The target is thioredoxin.

Target sequence: MTLVHITKENFEQEVLKSDIPVIIDFWAEWCGPCRMMGPVFEDLSKEYTGKLKFAKLDTESEPELAGEFQIRGIPSLSIISKTEEVNRLVGFMPKEALKSRIDETLEKIKKK

Starting binder sequence: SELNRRLRRVVRELEEALAGSPDRDHFTVEEEPAEDEDGDDEVVMYAERPLKDPEVIRLMERVFELLQERERAR

This is the structural model for those sequences.
Amino acid sequence: MTLVHITKENFEQEVLKSDIPVIIDFWAEWCGPCRMMGPVFEDLSKEYTGKLKFAKLDTESEPELAGEFQIRGIPSLSIISKTEEVNRLVGFMPKEALKSRIDETLEKIKKK
Amino acid sequence: SELNRRLRRVVRELEEALAGSPDRDHFTVEEEPAEDEDGDDEVVMYAERPLKDPEVIRLMERVFELLQERERAR
Repeated sequence: MTLVHITKENFEQEVLKSDIPVIIDFWAEWCGPCRMMGPVFEDLSKEYTGKLKFAKLDTESEPELAGEFQIRGIPSLSIISKTEEVNRLVGFMPKEALKSRIDETLEKIKKK
Repeated sequence: SELNRRLRRVVRELEEALAGSPDRDHFTVEEEPAEDEDGDDEVVMYAERPLKDPEVIRLMERVFELLQERERAR
């Protein structure tokens, strides 16, 4: 399985201490657009092995952790590098749009 | 393309249904038409809470179906 499920118990190890950037998919079972995003997110994760860690956070199971990110609408994707959120993508979008936004973010991280 | 035209129509129907619905304040659909005639329109959807209006739910599901059909046609 290439996706990491984030909880308050593993957040520090899986996200803050990650050697590569992390993209977190904030989702909930009740969320129609999240259901559509899930397959897109999983498919893309295979293209970024070793470059970007794909993780999911269930906002129903982890409301306090989701609250710390101030998530308002879902799905939302937070891209984190070196303990900082460097970008946030709000809403379902098609695979090619998502890939373009991710690649732009990763390029900005490299140029720092 | 035919799928982009159908998609625009259903998105407009969804926007109209939202305007008269309690779900309006908690669900967003945004569409940006492609810059050229052959490009795909960008559609973004997100929710702050579960949808309650059956007509909104139906139209949202129709948008998803059209987006999936467009992806398979690529």

All structures here are computed, and each change in binding reflects a model's prediction rather than a measurement.

## Mutant 1

Does V44D+R49F bind less or more avidly than the parent sequence, here the starting binder?

Prediction: Less avidly. The edits put a charge in the binder's second strand and an aromatic ring in a loop. Neither design docks convincingly, so contacts cannot explain the difference.

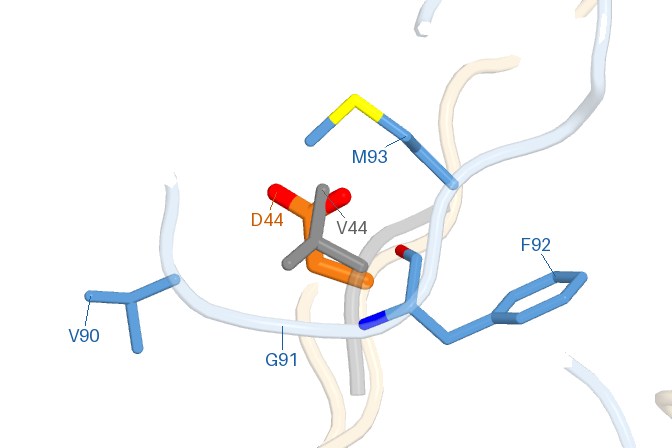
V44D near the target's Val90 and Phe92, with the old side chain gray, the new one orange and target residues blue. Each close-up shows one of several predicted models, with close polar atoms joined by dashes; some don't hold up in repeat predictions, and the text doesn't count them.

## Mutant 2

Is E48H+E61Y+F64M a stronger binder than the parent sequence?

Prediction: Yes, much stronger, and it becomes the parent sequence. A defined pose emerges. The binder's loop residue His48 hydrogen-bonds to the target's Arg72 backbone. From the binder's second helix, Tyr61 rests against the target's Gly32 and Met36, and Met64 against its Pro33, Met36 and Phe92. Uncharged, flexible or aromatic side chains plausibly suit this hydrophobic patch, though no single edit can be credited.

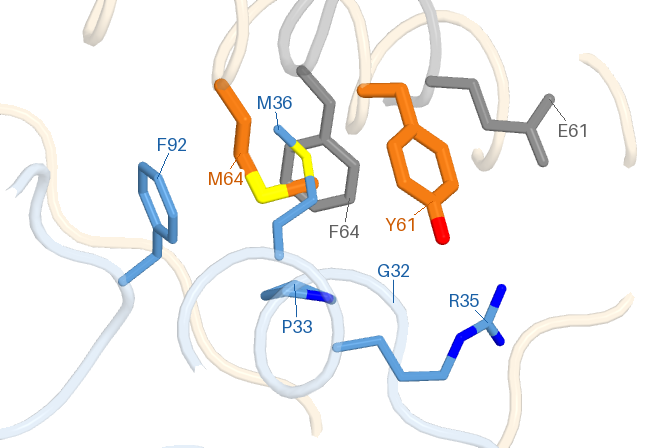
E61Y+F64M beside the target's Gly32, Pro33, Met36 and Phe92.

## Mutant 3

How does F27Y+Y46K+Q68S alter recognition of the target?

Prediction: Recognition worsens sharply. In the binder's second strand, Tyr46 covers the target's Gly73, Ile74, Val90 and Gly91, whereas lysine reaches only Gly73 and Val90. Ser68 only grazes the target's Phe92, which Gln68 lay against, and the binder's Glu71 loses two hydrogen bonds. These losses probably outweigh the closer fit of the binder's Tyr27 to the target's Pro33.

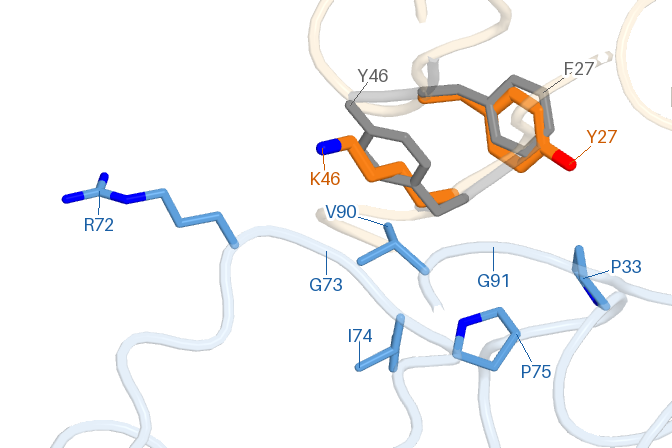
F27Y+Y46K with the target's Pro33, Gly73, Ile74 and Val90.

## Mutant 4

Does V44S+E71P hold the target less or more avidly than the parent sequence?

Prediction: Far less avidly. The binder's Glu71 hydrogen-bonds to the backbone of the target's Lys95, Glu96 and Ala97, at the start of a helix, where exposed amide groups welcome a carboxylate. Proline loses all these bonds and may distort the binder's own helix. Binder position 44 is marginal to the interface before and after.

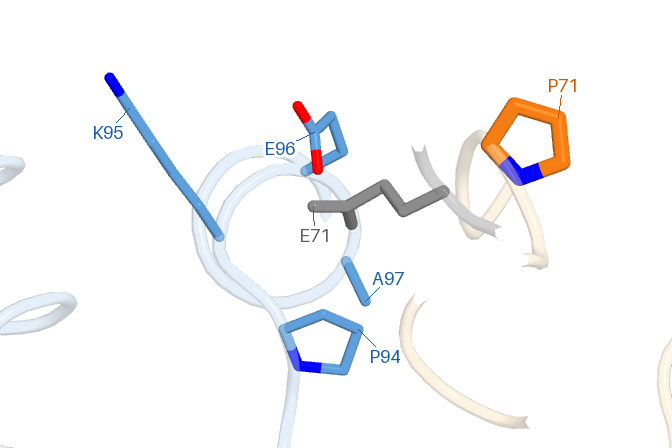
E71P facing the target's Pro94 through Ala97.

## Mutant 5

Is Y46N+P50I+M64I a stronger binder than the parent sequence?

Prediction: No, much weaker, with no reliable pose. Three binder contacts change together: the Tyr46 ring, Pro50 against the target's Trp30, and Met64 in the hydrophobic patch. Small, polar asparagine and branched isoleucine may fit these surfaces poorly, but their effects cannot be separated.

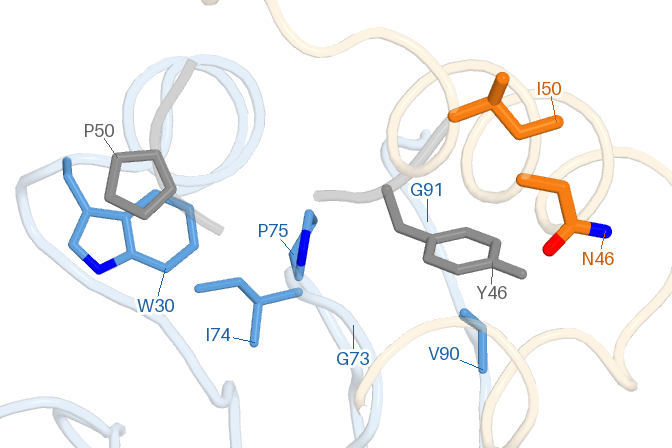
Y46N+P50I laid onto the parent sequence's pose, near the target's Trp30, Ile74 and Val90.

## Mutant 6

What does P50A+L67F do to recognition?

Prediction: Recognition is essentially unchanged, and the parent sequence stays. The binder's Ala50 still meets the target's Trp30. Phe67 keeps leucine's contact with the target's Phe92 and, like the binder's Gln68, now reaches its Pro94. However, the binder's Glu71 loses two hydrogen bonds, so gains and losses may cancel.

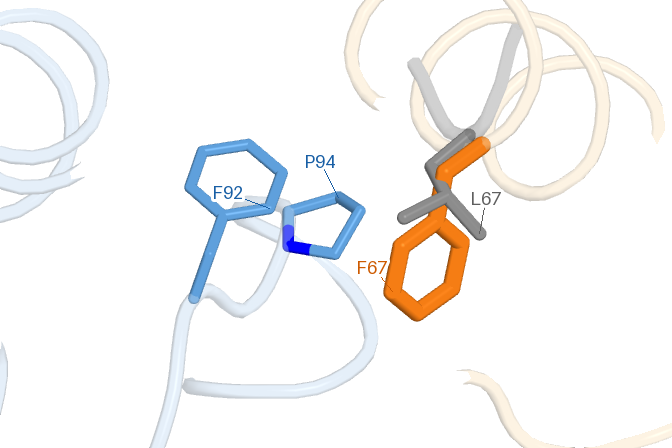
L67F beside the target's Phe92 and Pro94.

## Mutant 7

Does A47P+R49F+L67I bind less or more avidly than the parent sequence?

Prediction: Far less avidly, and docking becomes uncertain. The binder's Ala47 forms a backbone hydrogen bond with the target's Ile74. Proline lacks an amide hydrogen and disrupts strands, making it a likely culprit. The other edits may contribute, since the binder's Arg49 brushed the target's Trp30 and Leu67 lay on its Phe92.

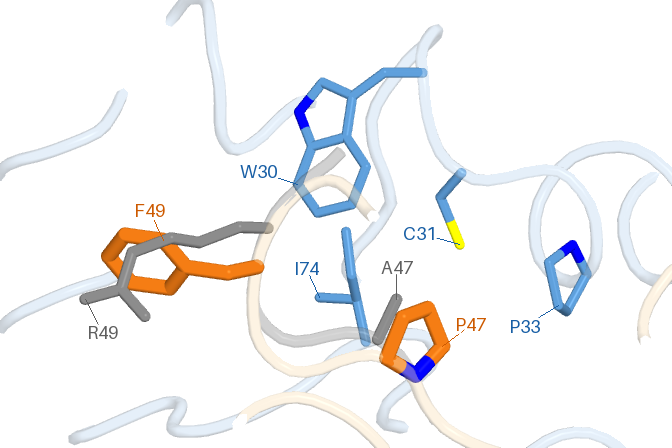
A47P+R49F near the target's Trp30, Pro33 and Ile74.

## Mutant 8

Is M60L+E71Y a stronger binder than the parent sequence?

Prediction: No, weaker. The binder's Leu60 touches the target's Pro33, as methionine did. Tyr71 lies against the target's Pro94, Glu96 and Ala97 but makes none of glutamate's hydrogen bonds, suggesting that bulk is a poor substitute for a carboxylate here.

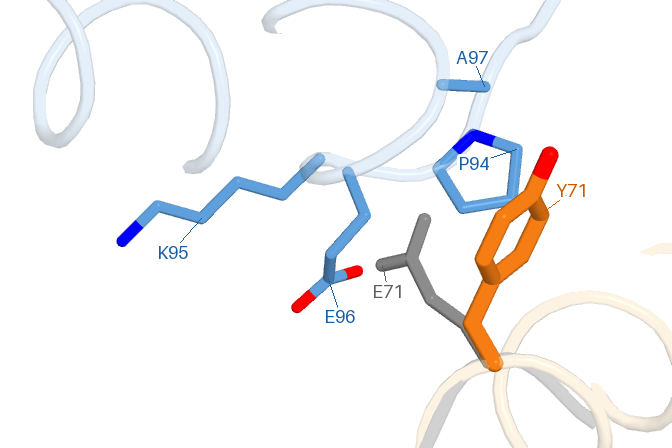
E71Y facing the target's Pro94 through Ala97.

## Mutant 9

How does Y46F+M64Y+L67E change recognition of the target?

Prediction: Recognition worsens greatly, leaving no trustworthy pose. The binder's Tyr46 loses only its hydroxyl, but a rigid ring replaces Met64 and a charge replaces Leu67, both beside the target's Phe92. Crowding or a buried charge could be responsible, so this does not show that the hydroxyl is essential.

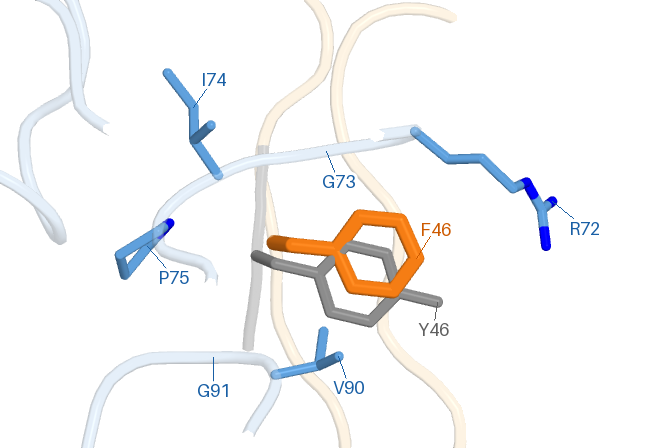
Y46F beside the target's Gly73, Ile74, Val90 and Gly91.

## Mutant 10

Does A47L bind less or more avidly than the parent sequence?

Prediction: More avidly, and it becomes the parent sequence. The binder's Leu47 retains alanine's backbone bond to the target's Ile74 and its contact with Trp30, while also reaching the target's Cys31 and Pro33. The larger hydrophobic side chain apparently fills space that alanine leaves empty.

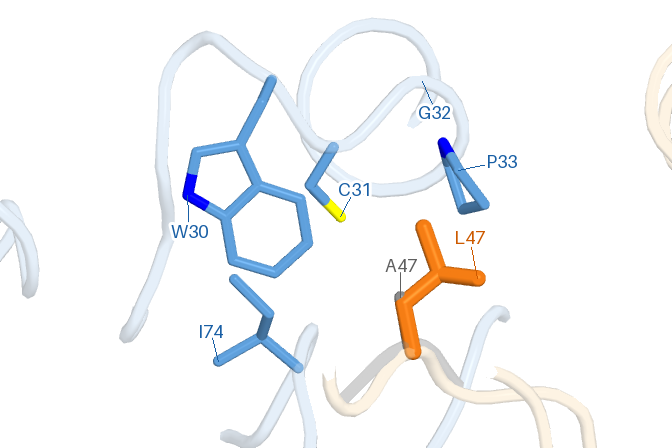
A47L with the target's Trp30, Cys31, Pro33 and Ile74.

## Mutant 11

Is Y46W+R49Y+P50A a stronger binder than the parent sequence?

Prediction: No, much weaker, and it finds no dependable pose. Tryptophan may be too large for the spot where the binder's Tyr46 meets the target's Gly73, Ile74 and Val90. P50A was tolerated in mutant 6, but R49Y, near the target's Trp30, also remains suspect.

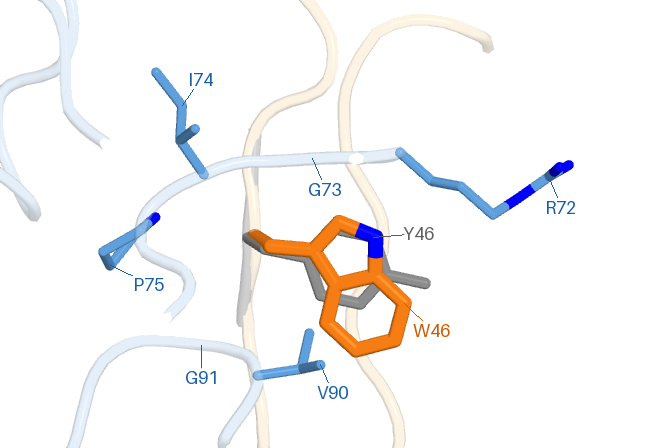
Y46W beside the target's Gly73, Ile74 and Val90.

## Mutant 12

How does Q68M+E71Y affect recognition?

Prediction: Recognition worsens. The binder's Met68 adds the target's Pro94 to its contact with Phe92, but Tyr71 again forfeits the backbone hydrogen bonds. The binder's Leu47 also slips off the target's Cys31, and Leu67 off its Phe92.

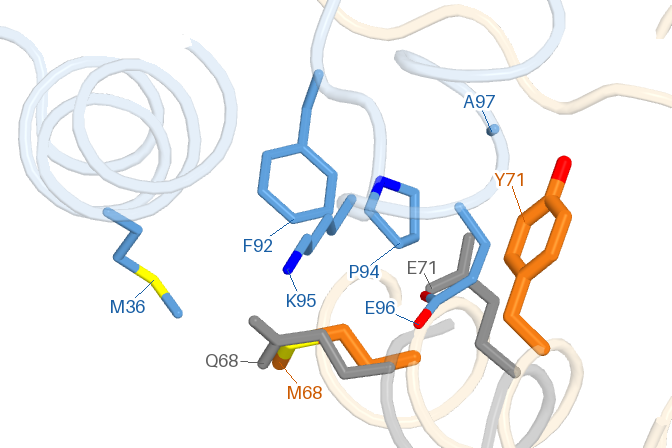
Q68M+E71Y near the target's Phe92, Pro94 and Glu96.

## Mutant 13

Does Q68M alone bind less or more avidly than the parent sequence?

Prediction: About equally avidly, so the parent sequence stays. The binder's Met68 keeps glutamine's contact with the target's Phe92 and adds its Met36, without evident benefit. This points to E71Y as the liability in mutant 12.

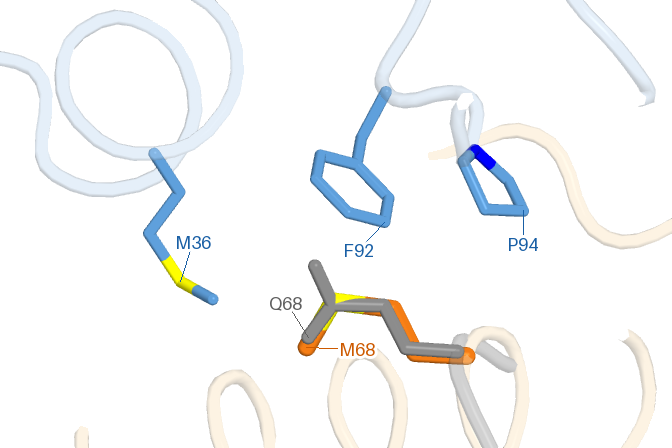
Q68M beside the target's Met36, Phe92 and Pro94.

## Mutant 14

Is M45L+H48N a stronger binder than the parent sequence?

Prediction: No, roughly equivalent, and it is not kept. The binder's Leu45 preserves methionine's backbone bond to the target's Phe92 and adds packing against that residue and Pro33. Asn48 loses histidine's bond to the target's Arg72, perhaps offsetting the gain.

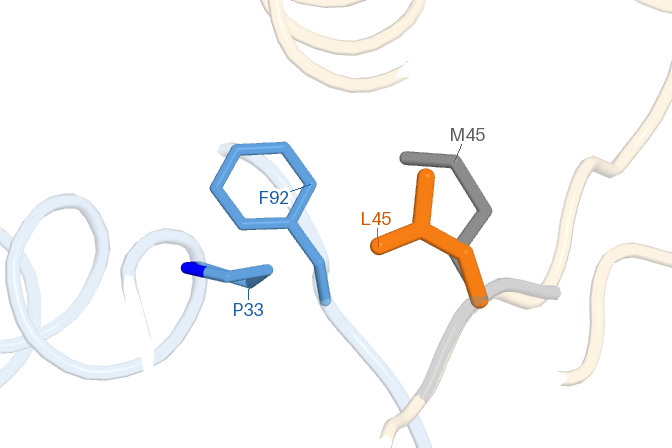
M45L with the target's Pro33 and Phe92.

## Mutant 15

How does Q68I+E71D alter recognition of the target?

Prediction: Recognition improves, and this becomes the parent sequence. The binder's Ile68 meets the target's Phe92 as glutamine did, and Asp71 keeps glutamate's bonds to the target's Lys95, Glu96 and Ala97. The unchanged partners do not explain the gain. Isoleucine's hydrophobicity or aspartate's shorter, less mobile side chain could each help.

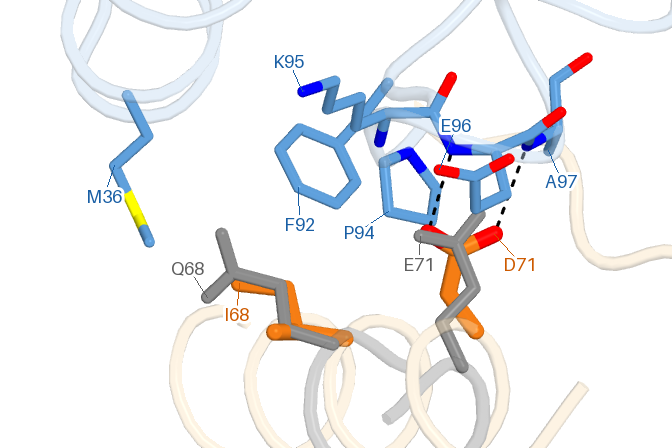
Q68I+E71D near the target's Phe92 and Pro94 through Ala97.

## Mutant 16

Does D40E bind less or more avidly than the parent sequence?

Prediction: About equally avidly, and it is not kept. Neither acidic side chain in this binder loop makes lasting contact with the target.

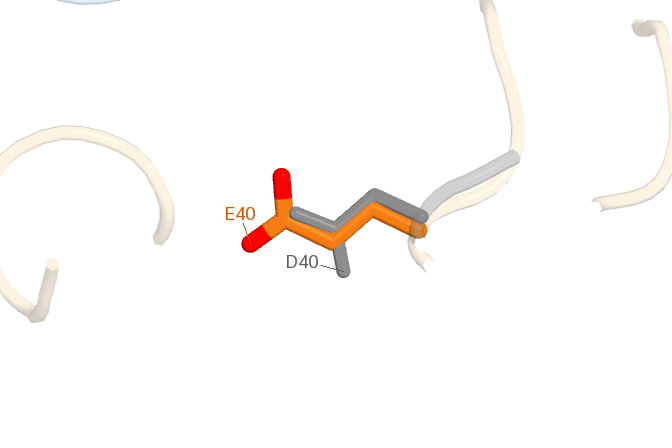
D40E, with no target residue close enough to be drawn.

## What thioredoxin asks of a binder

The best design is mutant 15, carrying E48H+E61Y+F64M, A47L and Q68I+E71D. It has a confidently modelled interface and is predicted to bind far better than the starting binder.

Final sequence: SELNRRLRRVVRELEEALAGSPDRDHFTVEEEPAEDEDGDDEVVMYLHRPLKDPEVIRLMYRVMELLIERDRAR

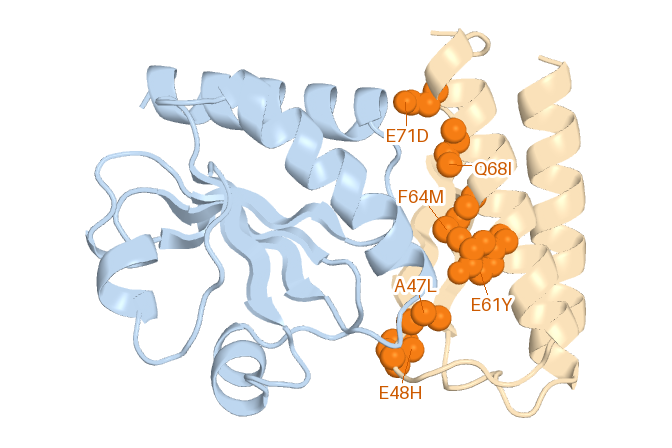
The final complex, with the target pale blue, the binder pale orange and side chains that differ from the start as orange spheres.

The predictions favor a binder strand whose backbone at positions 45 and 47 bonds to the target's Phe92 and Ile74. Leucine at 47 fits against the target's Trp30, Cys31 and Pro33. Tyrosine is the safest choice at 46, although every replacement came with other edits. In the following loop, the binder's His48 and Pro50 add contacts but appear replaceable.

Along the binder's second helix, the predictions favor largely hydrophobic side chains (Met60, Tyr61, Met64, Leu67 and Ile68) over the target's Pro33, Met36 and Phe92. They also favor a carboxylate at binder position 71, facing the backbone of the target's Lys95 through Ala97.

Changes to avoid, judging mostly from combined edits, are proline at 47 or 71, tyrosine at 71, a charge at 46 or 67, and a branched or aromatic replacement for Met64.